Scientist: The target is a lactoylglutathione lyase-related protein from Alphaproteobacteria, with this sequence: MKAPTPINYVELSSSDRAASQRFFEHAFGWQFTDYGPAYCGFDNAGIDGGIAQATDGAVAASALVVLFAEDLDAARRAIEDAGGEITVAPFDFPGGRRFHFREPGGTDLAVWAQPAPG

The starting minibinder is: SRLGAVVERLARALAKDPVIERSALRGMRLAQKVPNLRRFADQVRDFLRAHGDLPDDEVDRLADDVLEVLEERRQ

Predicted structure:
């Protein structure tokens, strides 16, 4: 049996990033790396993640689970074969490549991989 | 901090699409481990041109600032 595609990262969006950071520090002892008002990162909560400041006052708080795949194309095929739907097509971003999908039960997730070898 | 200011500029430039914006923020966290900061900054430039609202000269300045701040942090 092959090792699972792991949960690798949690992407939190917050209407008040600083208040969220203080909450997780106080309640659960998370430790953060500061990237200014827009973003902070954590790496001691069992899974890596970040909290982004929502830029519109109407944007709801959310959490996105991000998986890591060695082979992004194979992951996409496995998702589609298992009944998942691609909701954001694969795109390059600084430091990686990613896509989003919805599983048959209606949950949105993402998968990322390191950039293709140059 | 200079890093925080650069990250805020990047977020504002990409704010139209939260998926795109958050990907850039995640990328800045990944930058701590990338082997080639110049290549990473070029990826930021390409990403800003593909998805952002900035004129080309502002894209170039922001990408240069990203490289500079990341190089300073590695010293």
């Amino acid at each position: 049996m092959k090792a699972p595609t792991p949960i690798n990262y949690v992407e939190l969006s917050s209407s008040d990033r600083a208040a969220s950071q203080r909450f997780f520090e106080h309640a659960f002892g998370w430790q953060f790396t500061d990237y200014g008002p827009a973003y902070c990162g954590f790496d001691n909560a069992g899974i890596d993640g970040g909290i982004a400041q929502a830029t519109d006052g109407a944007v709801a708080a959310s959490a996105l689970v991000v998986l890591f795949a060695e082979d992004l194309d194979a992951a996409r095929r496995a998702i589609e074969d298992a009944g998942g739907e691609i909701t954001v097509a694969p795109f390059d971003f600084p430091g990686g490549r990613r896509f989003h999908f919805r599983e048959p039960g209606g949950t949105d997730l993402a998968v990322w991989a390191q950039p293709a070898p140059g | 901090s200079r890093l925080g200011a650069v990250v805020e500029r990047l977020a504002r430039a990409l704010a139209k699409d939260p998926v795109i914006e958050r990907s850039a923020l995640r990328g800045m966290r990944l930058a701590q481990k990338v082997p080639n900061l110049r290549r990473f900054a070029d990826q930021v430039r390409d990403f800003l041109r593909a998805h952002g609202d900035l004129p080309d000269d502002e894209v170039d300045r922001l990408a240069d600032d990203v490289l500079e701040v990341l190089e300073e942090r590695r010293q």

Colleague: All the structures and effects we discuss are model predictions, and none has been tested by experiment.

Scientist: The first trial makes three binder swaps: Arg26→Trp, Leu30→Ile and Gln43→Glu. Arg26 rests on target Tyr9, Leu30 on target Phe93, Gly95 and Trp112, and Gln43 on target Pro94, with a hydrogen bond to the Gly95 backbone. True or false: predicted binding weakens.

Colleague: True, greatly, so the starting design remains the template, the best design so far. No reliable pose emerges, and the blame can't be divided.

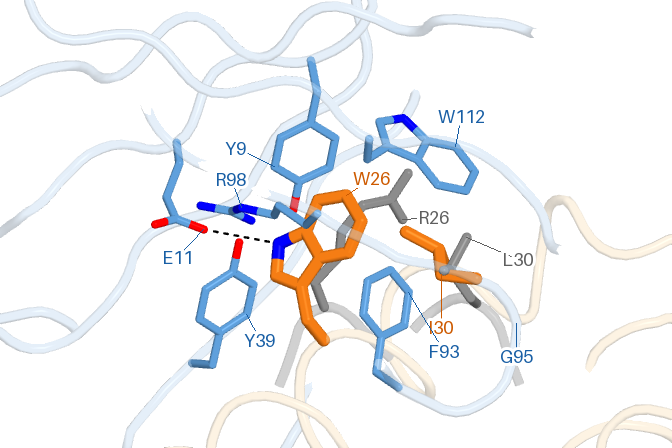
Arg26→Trp and Leu30→Ile, with old side chains gray, new ones orange, and target residues including Tyr9, Phe93 and Trp112 blue. Each close-up shows one of several predicted models, with close polar atoms joined by dashes; some don't hold up in repeat predictions, and the text doesn't count them.

Scientist: Next come Gly4→Thr and Gln43→Val. Gly4 grazes target Tyr35, Gly36 and Pro37, and Gln43 has that backbone bond. Which way does predicted binding move?

Colleague: Steeply downward, with no dependable pose. Valine's side chain can't hydrogen-bond, which may matter, though threonine could also crowd the interface.

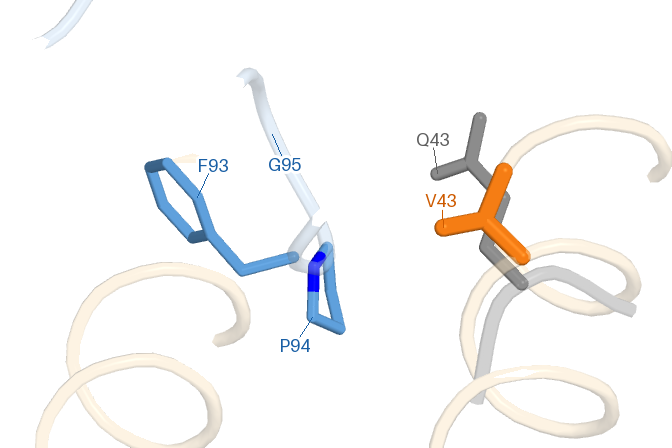
Gln43→Val beside target Phe93, Pro94 and Gly95.

Scientist: Take Arg22→Lys, Ser23→Thr and Gly27→Lys. Arg22 touches target Glu11 and Ala52 and hydrogen-bonds to Ser13. Ser23 meets target Phe91 and Phe93, while Gly27 skims target Phe93 and Pro94. What happens to binding?

Colleague: It is predicted to fall sharply, and the binder's placement becomes uncertain. Bigger side chains may not fit beside those rings.

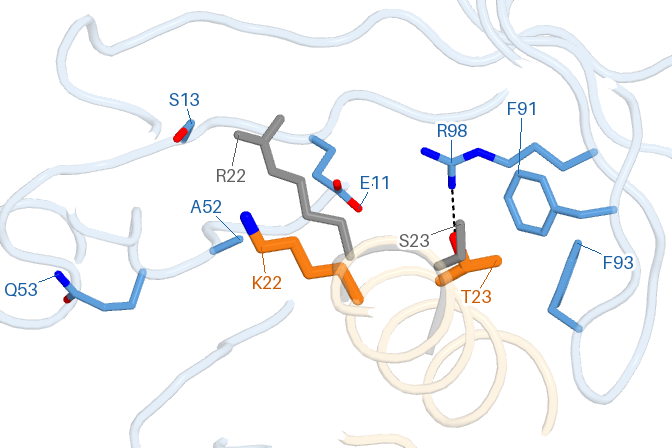
Arg22→Lys and Ser23→Thr near target Glu11, Ser13, Phe91 and Phe93.

Scientist: Good or bad for predicted binding: Arg26→His alone, replacing the arginine on target Tyr9?

Colleague: Good, and it becomes the template. His26 keeps that contact, adds target Phe93 and Trp112, and hydrogen-bonds to target Arg98. A compact ring probably suits this aromatic patch better than a long cation near another arginine.

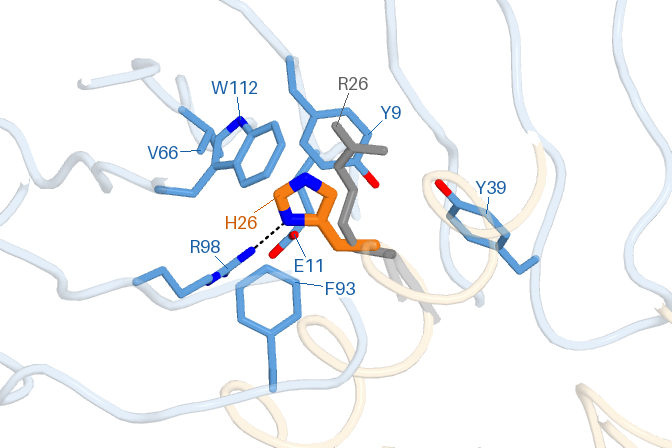
Arg26→His among target Tyr9, Phe93, Arg98 and Trp112.

Scientist: Now Glu21→Arg and Arg22→Tyr, in the binder's second helix. Glu21 hardly reaches target Gln53 and Thr55, and Arg22 contacts target Glu11 and Ser13. Is the pair neutral?

Colleague: No, it's predicted to be beneficial, and both swaps join the template. Arg21 hydrogen-bonds to target Thr55. Tyr22 keeps the bond to target Ser13 and lies against Glu11, Ser13 and Ala52. Either the added bond or the broader packing could be responsible.

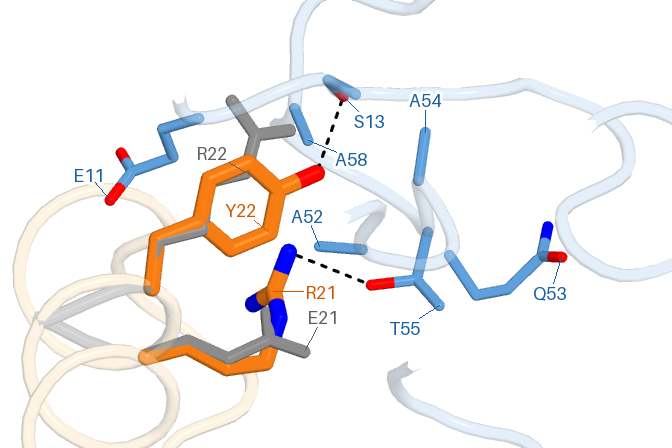
Glu21→Arg and Arg22→Tyr with target Glu11, Ser13, Ala52 and Thr55.

Scientist: Consider His26→Tyr, Arg29→Met and Phe47→Ile. His26 sits in the aromatic patch. Arg29 touches target Tyr9 and Tyr39, forms a salt bridge with Asp48, and bonds to the Phe42 and Gly49 backbones. Phe47 covers target Phe91 through Pro94. Is this a worse binder than the template?

Colleague: Yes, far worse in the prediction. Tyr26 loses target Phe93 and Arg98, Met29 trades the polar bonds for packing against target Tyr35 and Gly41, and Ile47 reaches only target Phe93 and Pro94. Any of these losses might contribute.

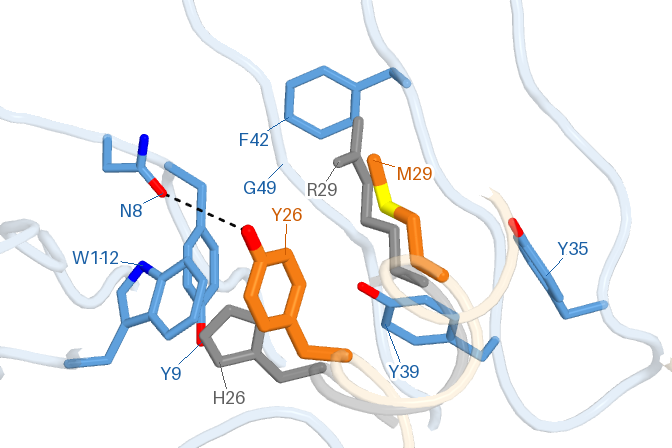
Arg29→Met and His26→Tyr near target Tyr9, Tyr35 and Trp112.

Scientist: Next are Pro18→Gln, Leu30→Lys and Phe47→Leu. Pro18 rests on target Ala58, while Leu30 and Phe47 both meet target Phe93. True or false: modelled binding weakens.

Colleague: True, by a lot, and no convincing pose remains. Putting lysine's charge against the target's Phe93 and Trp112 is one plausible cost.

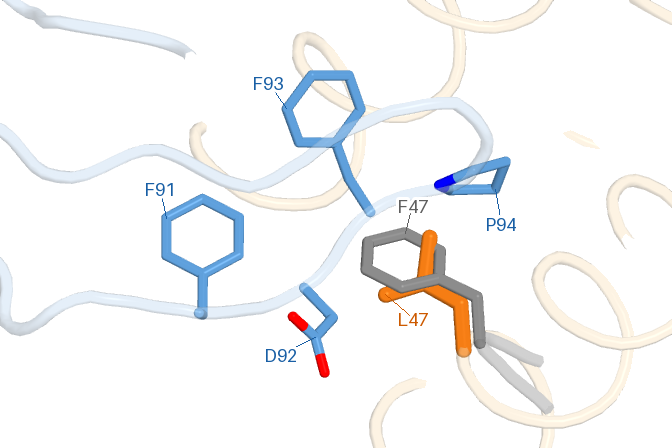
Phe47→Leu beside target Phe91 through Pro94.

Scientist: His26→Ile alone replaces the ring in the aromatic patch. In which direction does predicted binding go?

Colleague: Far downward. Ile26 touches target Tyr9 and Glu11 but misses Phe93, Trp112 and Arg98. Being hydrophobic apparently isn't enough here; a flat ring seems to matter.

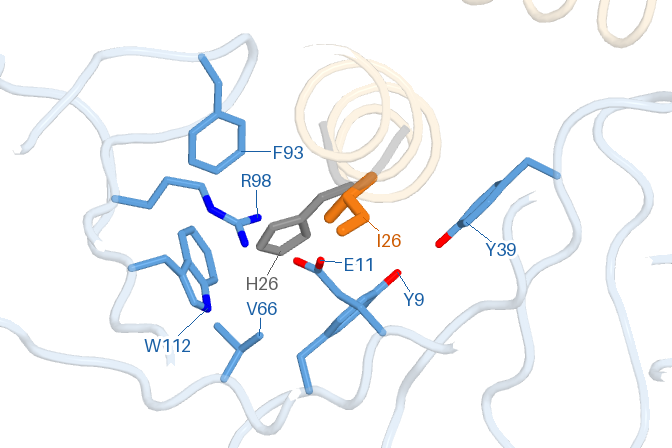
His26→Ile among target Tyr9, Glu11, Phe93 and Trp112.

Scientist: Take Val7→Gln, Gln32→Tyr and Arg39→Gln. Val7 leans on target Tyr35, binder Gln32 hydrogen-bonds to it, and Arg39 brushes the target's tail around Pro115. What happens to binding?

Colleague: It is expected to drop substantially. Gln7 still meets target Tyr35, but Tyr32 loses the bond and Gln39 has no lasting contact. A poorer hold on that target ring may be the trouble.

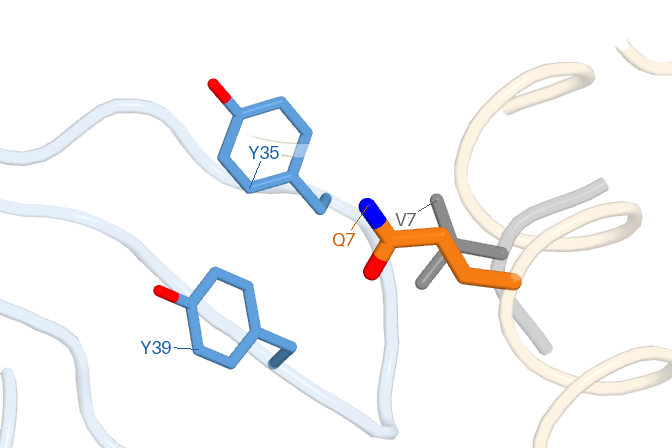
Val7→Gln near target Tyr35 and Tyr39.

Scientist: Now Tyr22→Lys and Gly27→Trp. Tyr22 covers target Glu11, Ser13 and Ala52, and Gly27 only skims target Phe93 and Pro94. Good or bad?

Colleague: Very bad for predicted binding. Trp27 does pack against both residues, but Lys22 keeps only target Ala52, and binder Arg21 loses its bond to target Thr55. Other contacts shift too, so the tryptophan may be displacing the helix.

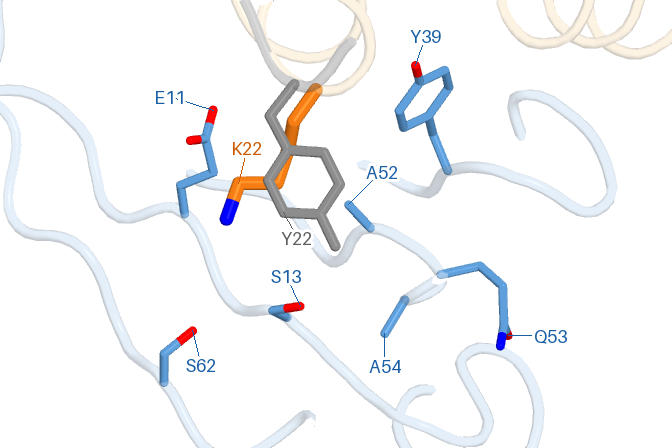
Tyr22→Lys beside target Glu11, Ser13 and Ala52.

Scientist: Is the smaller swap Gly27→Ser neutral, at that same spot by target Phe93 and Pro94?

Colleague: No, it's predicted to be detrimental. Ser27 touches target Pro94 and bonds to its backbone, while binder Ser23 loses contact with target Arg98. The contacts don't clearly explain the decline, though the spacing may favor glycine.

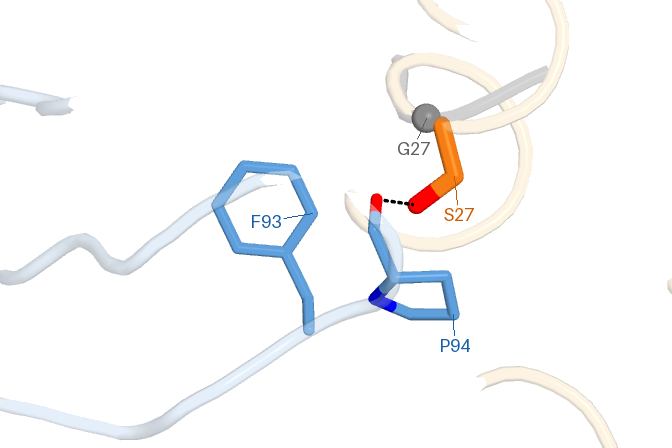
Gly27→Ser beside target Phe93 and Pro94.

Scientist: Consider Glu8→Lys, His26→Phe and Arg29→His. Glu8 touches target Pro37, His26 bonds to target Arg98 in the aromatic patch, and Arg29 pairs with target Asp48. Is this a worse binder than the template?

Colleague: No, it's predicted to bind better, and all three swaps carry forward. Lys8 stays on target Pro37. Phe26 keeps target Tyr9, Phe93 and Trp112 without the Arg98 bond. His29 gives up the salt bridge, sits against target Tyr9, Tyr35 and Gly41, and hydrogen-bonds to Tyr35. Ring packing may outweigh the lost polar bonds, but no swap can be credited alone.

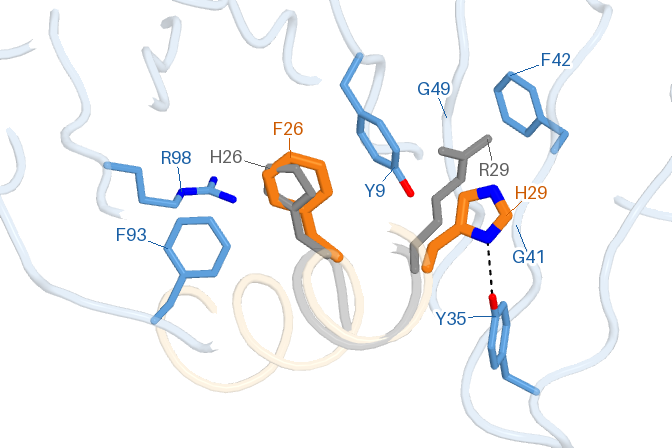
Arg29→His and His26→Phe among target Tyr9, Tyr35, Gly41 and Phe93.

Scientist: Next come Lys16→Asp and His29→Arg. Lys16 is in a binder loop with no stable target contact, and His29 holds target Tyr35. True or false: predicted binding weakens.

Colleague: True. Arg29 regains target Asp48 and the backbone bonds but lets go of Tyr35, while Asp16 finds no partner. That hints that histidine fits better, although the loop's charge reversal could also count.

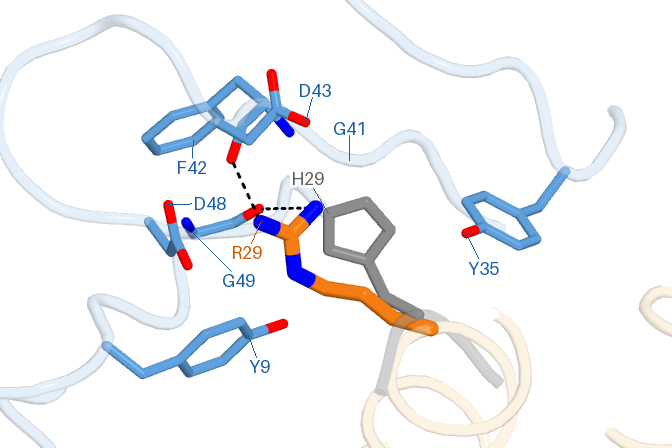
His29→Arg near target Tyr35, Phe42, Asp48 and Gly49.

Scientist: With Leu3→Glu and Ala24→Val, where Leu3 rests on target Tyr35 and Ala24 grazes target Pro94, which way does computed binding move?

Colleague: Sharply downward. Val24 gains packing against target Pro94, but Glu3 scarcely reaches target Tyr35, and contacts with the target's Thr55, Asp56 and Ala58 are lost. Glutamate probably covers a ring poorly, and valine may nudge the binder aside.

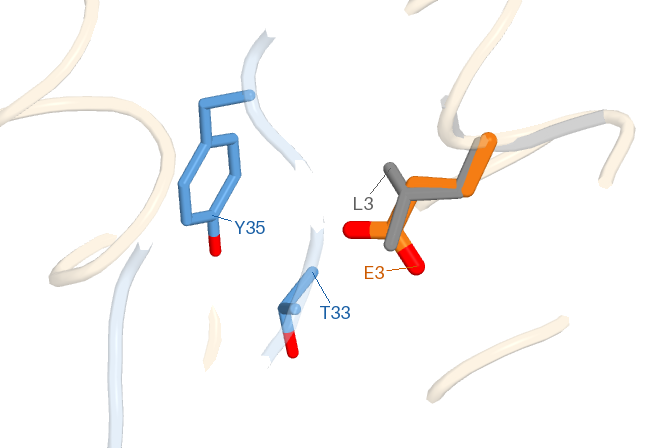
Leu3→Glu by target Thr33 and Tyr35, with the old binder overlaid on the new pose.

Scientist: Take Pro18→Ala and Arg73→Lys. Pro18 meets target Ala58, and Arg73 just brushes target Thr33. What happens to binding?

Colleague: It is predicted to go down a long way. Lys73 stays marginal, Ala18 loses contact, and binder Ala15 and Tyr22 come off target Asp56 and Ala58. Proline may help position the binder against that loop.

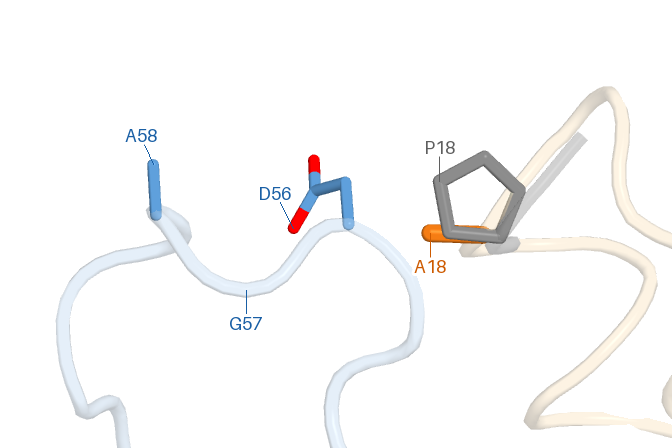
Pro18→Ala beside target Asp56, Gly57 and Ala58.

Scientist: Good or bad: Phe40→Asn alone, where the binder's third helix lies on target Pro94 and Gly95?

Colleague: Very bad, by prediction, leaving no trustworthy pose. A small polar side chain presumably can't replace a broad nonpolar face against proline.

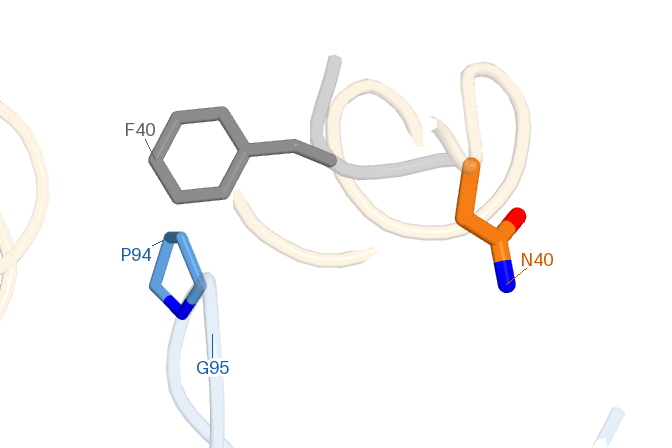
Phe40→Asn by target Pro94 and Gly95, with the variant overlaid on the earlier pose.

Scientist: Now Pro18→Val, Leu25→Phe and Met28→Pro. Pro18 touches target Ala58, Leu25 lies on target Tyr39, and Met28 grazes target Tyr35. Is this neutral?

Colleague: No, it's predicted to be highly detrimental, and the pose is unresolved. Proline within a helix tends to break it, so Met28→Pro is a suspect, though it isn't isolated.

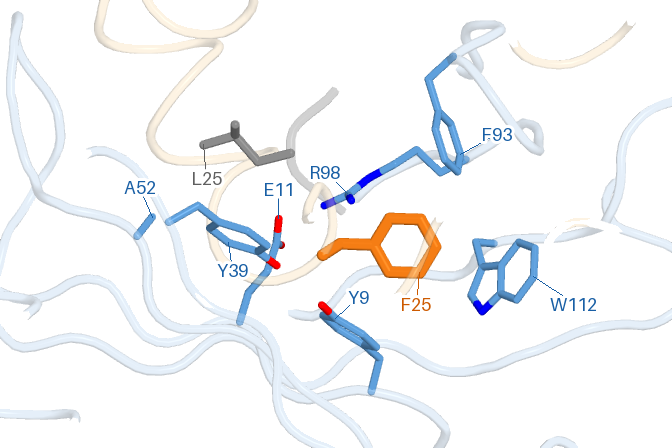
Leu25→Phe near target Tyr9, Tyr39 and Ala52, with the variant overlaid on the earlier pose.

Scientist: Consider Arg21→Ala, Tyr22→Arg and His29→Arg. The old residues hydrogen-bond to the target's Thr55 backbone, Ser13 and Tyr35, respectively. Is this a worse binder than the template?

Colleague: Yes, it's modelled to bind much worse. All those bonds go, although Arg22 and Arg29 form salt bridges with target Glu11 and Asp48. Binder Lys33 also loses its own bridge to Asp48. The new charge pairs apparently don't repay the losses.

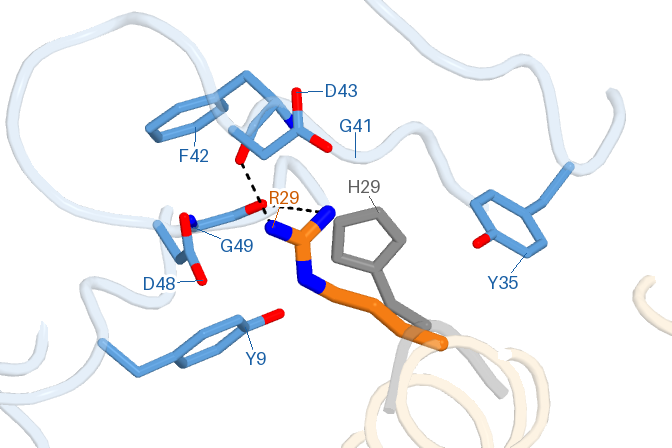
His29→Arg among target Tyr9, Tyr35, Phe42 and Asp48.

Scientist: Which design comes out best overall?

Colleague: The template carrying Glu8→Lys, Glu21→Arg, Arg22→Tyr, Arg26→Phe and Arg29→His. It is predicted to bind far better than the start, with a confidently modelled interface. Its sequence is: SRLGAVVKRLARALAKDPVIRYSALFGMHLAQKVPNLRRFADQVRDFLRAHGDLPDDEVDRLADDVLEVLEERRQ

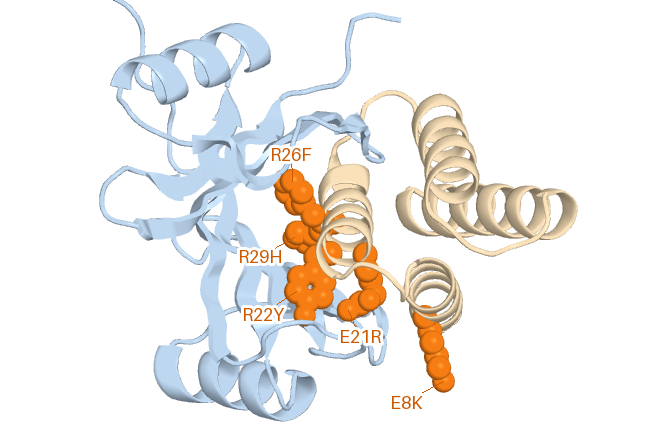
The final complex, with the target pale blue, the binder pale orange, and side chains that differ from the start as orange spheres.

Scientist: So what does this target want from a binder?

Colleague: The predictions favor rings along the binder's second helix. Position 26 is clearest, with histidine or phenylalanine against target Tyr9, Phe93 and Trp112. Tyr22 by target Ser13, His29 by target Tyr35 and Arg21 by target Thr55 also appear favorable, though each arrives with other swaps.

Around that core, they favor nonpolar cover: Phe40 and Phe47 over the target's Phe91 to Gly95 stretch, Leu30 on target Phe93 and Trp112, Leu3 and Val7 on target Tyr35, and Pro18 on target Ala58. Binder Gln32 and Gln43 add hydrogen bonds. Of these, only Phe40 is changed on its own.

They argue against isoleucine at 26, enlarging Gly27, putting polar or charged side chains on the nonpolar contacts, and probably proline in mid-helix. An extra salt bridge or hydrogen bond doesn't by itself improve predicted binding here; fit against the target's rings seems to matter more.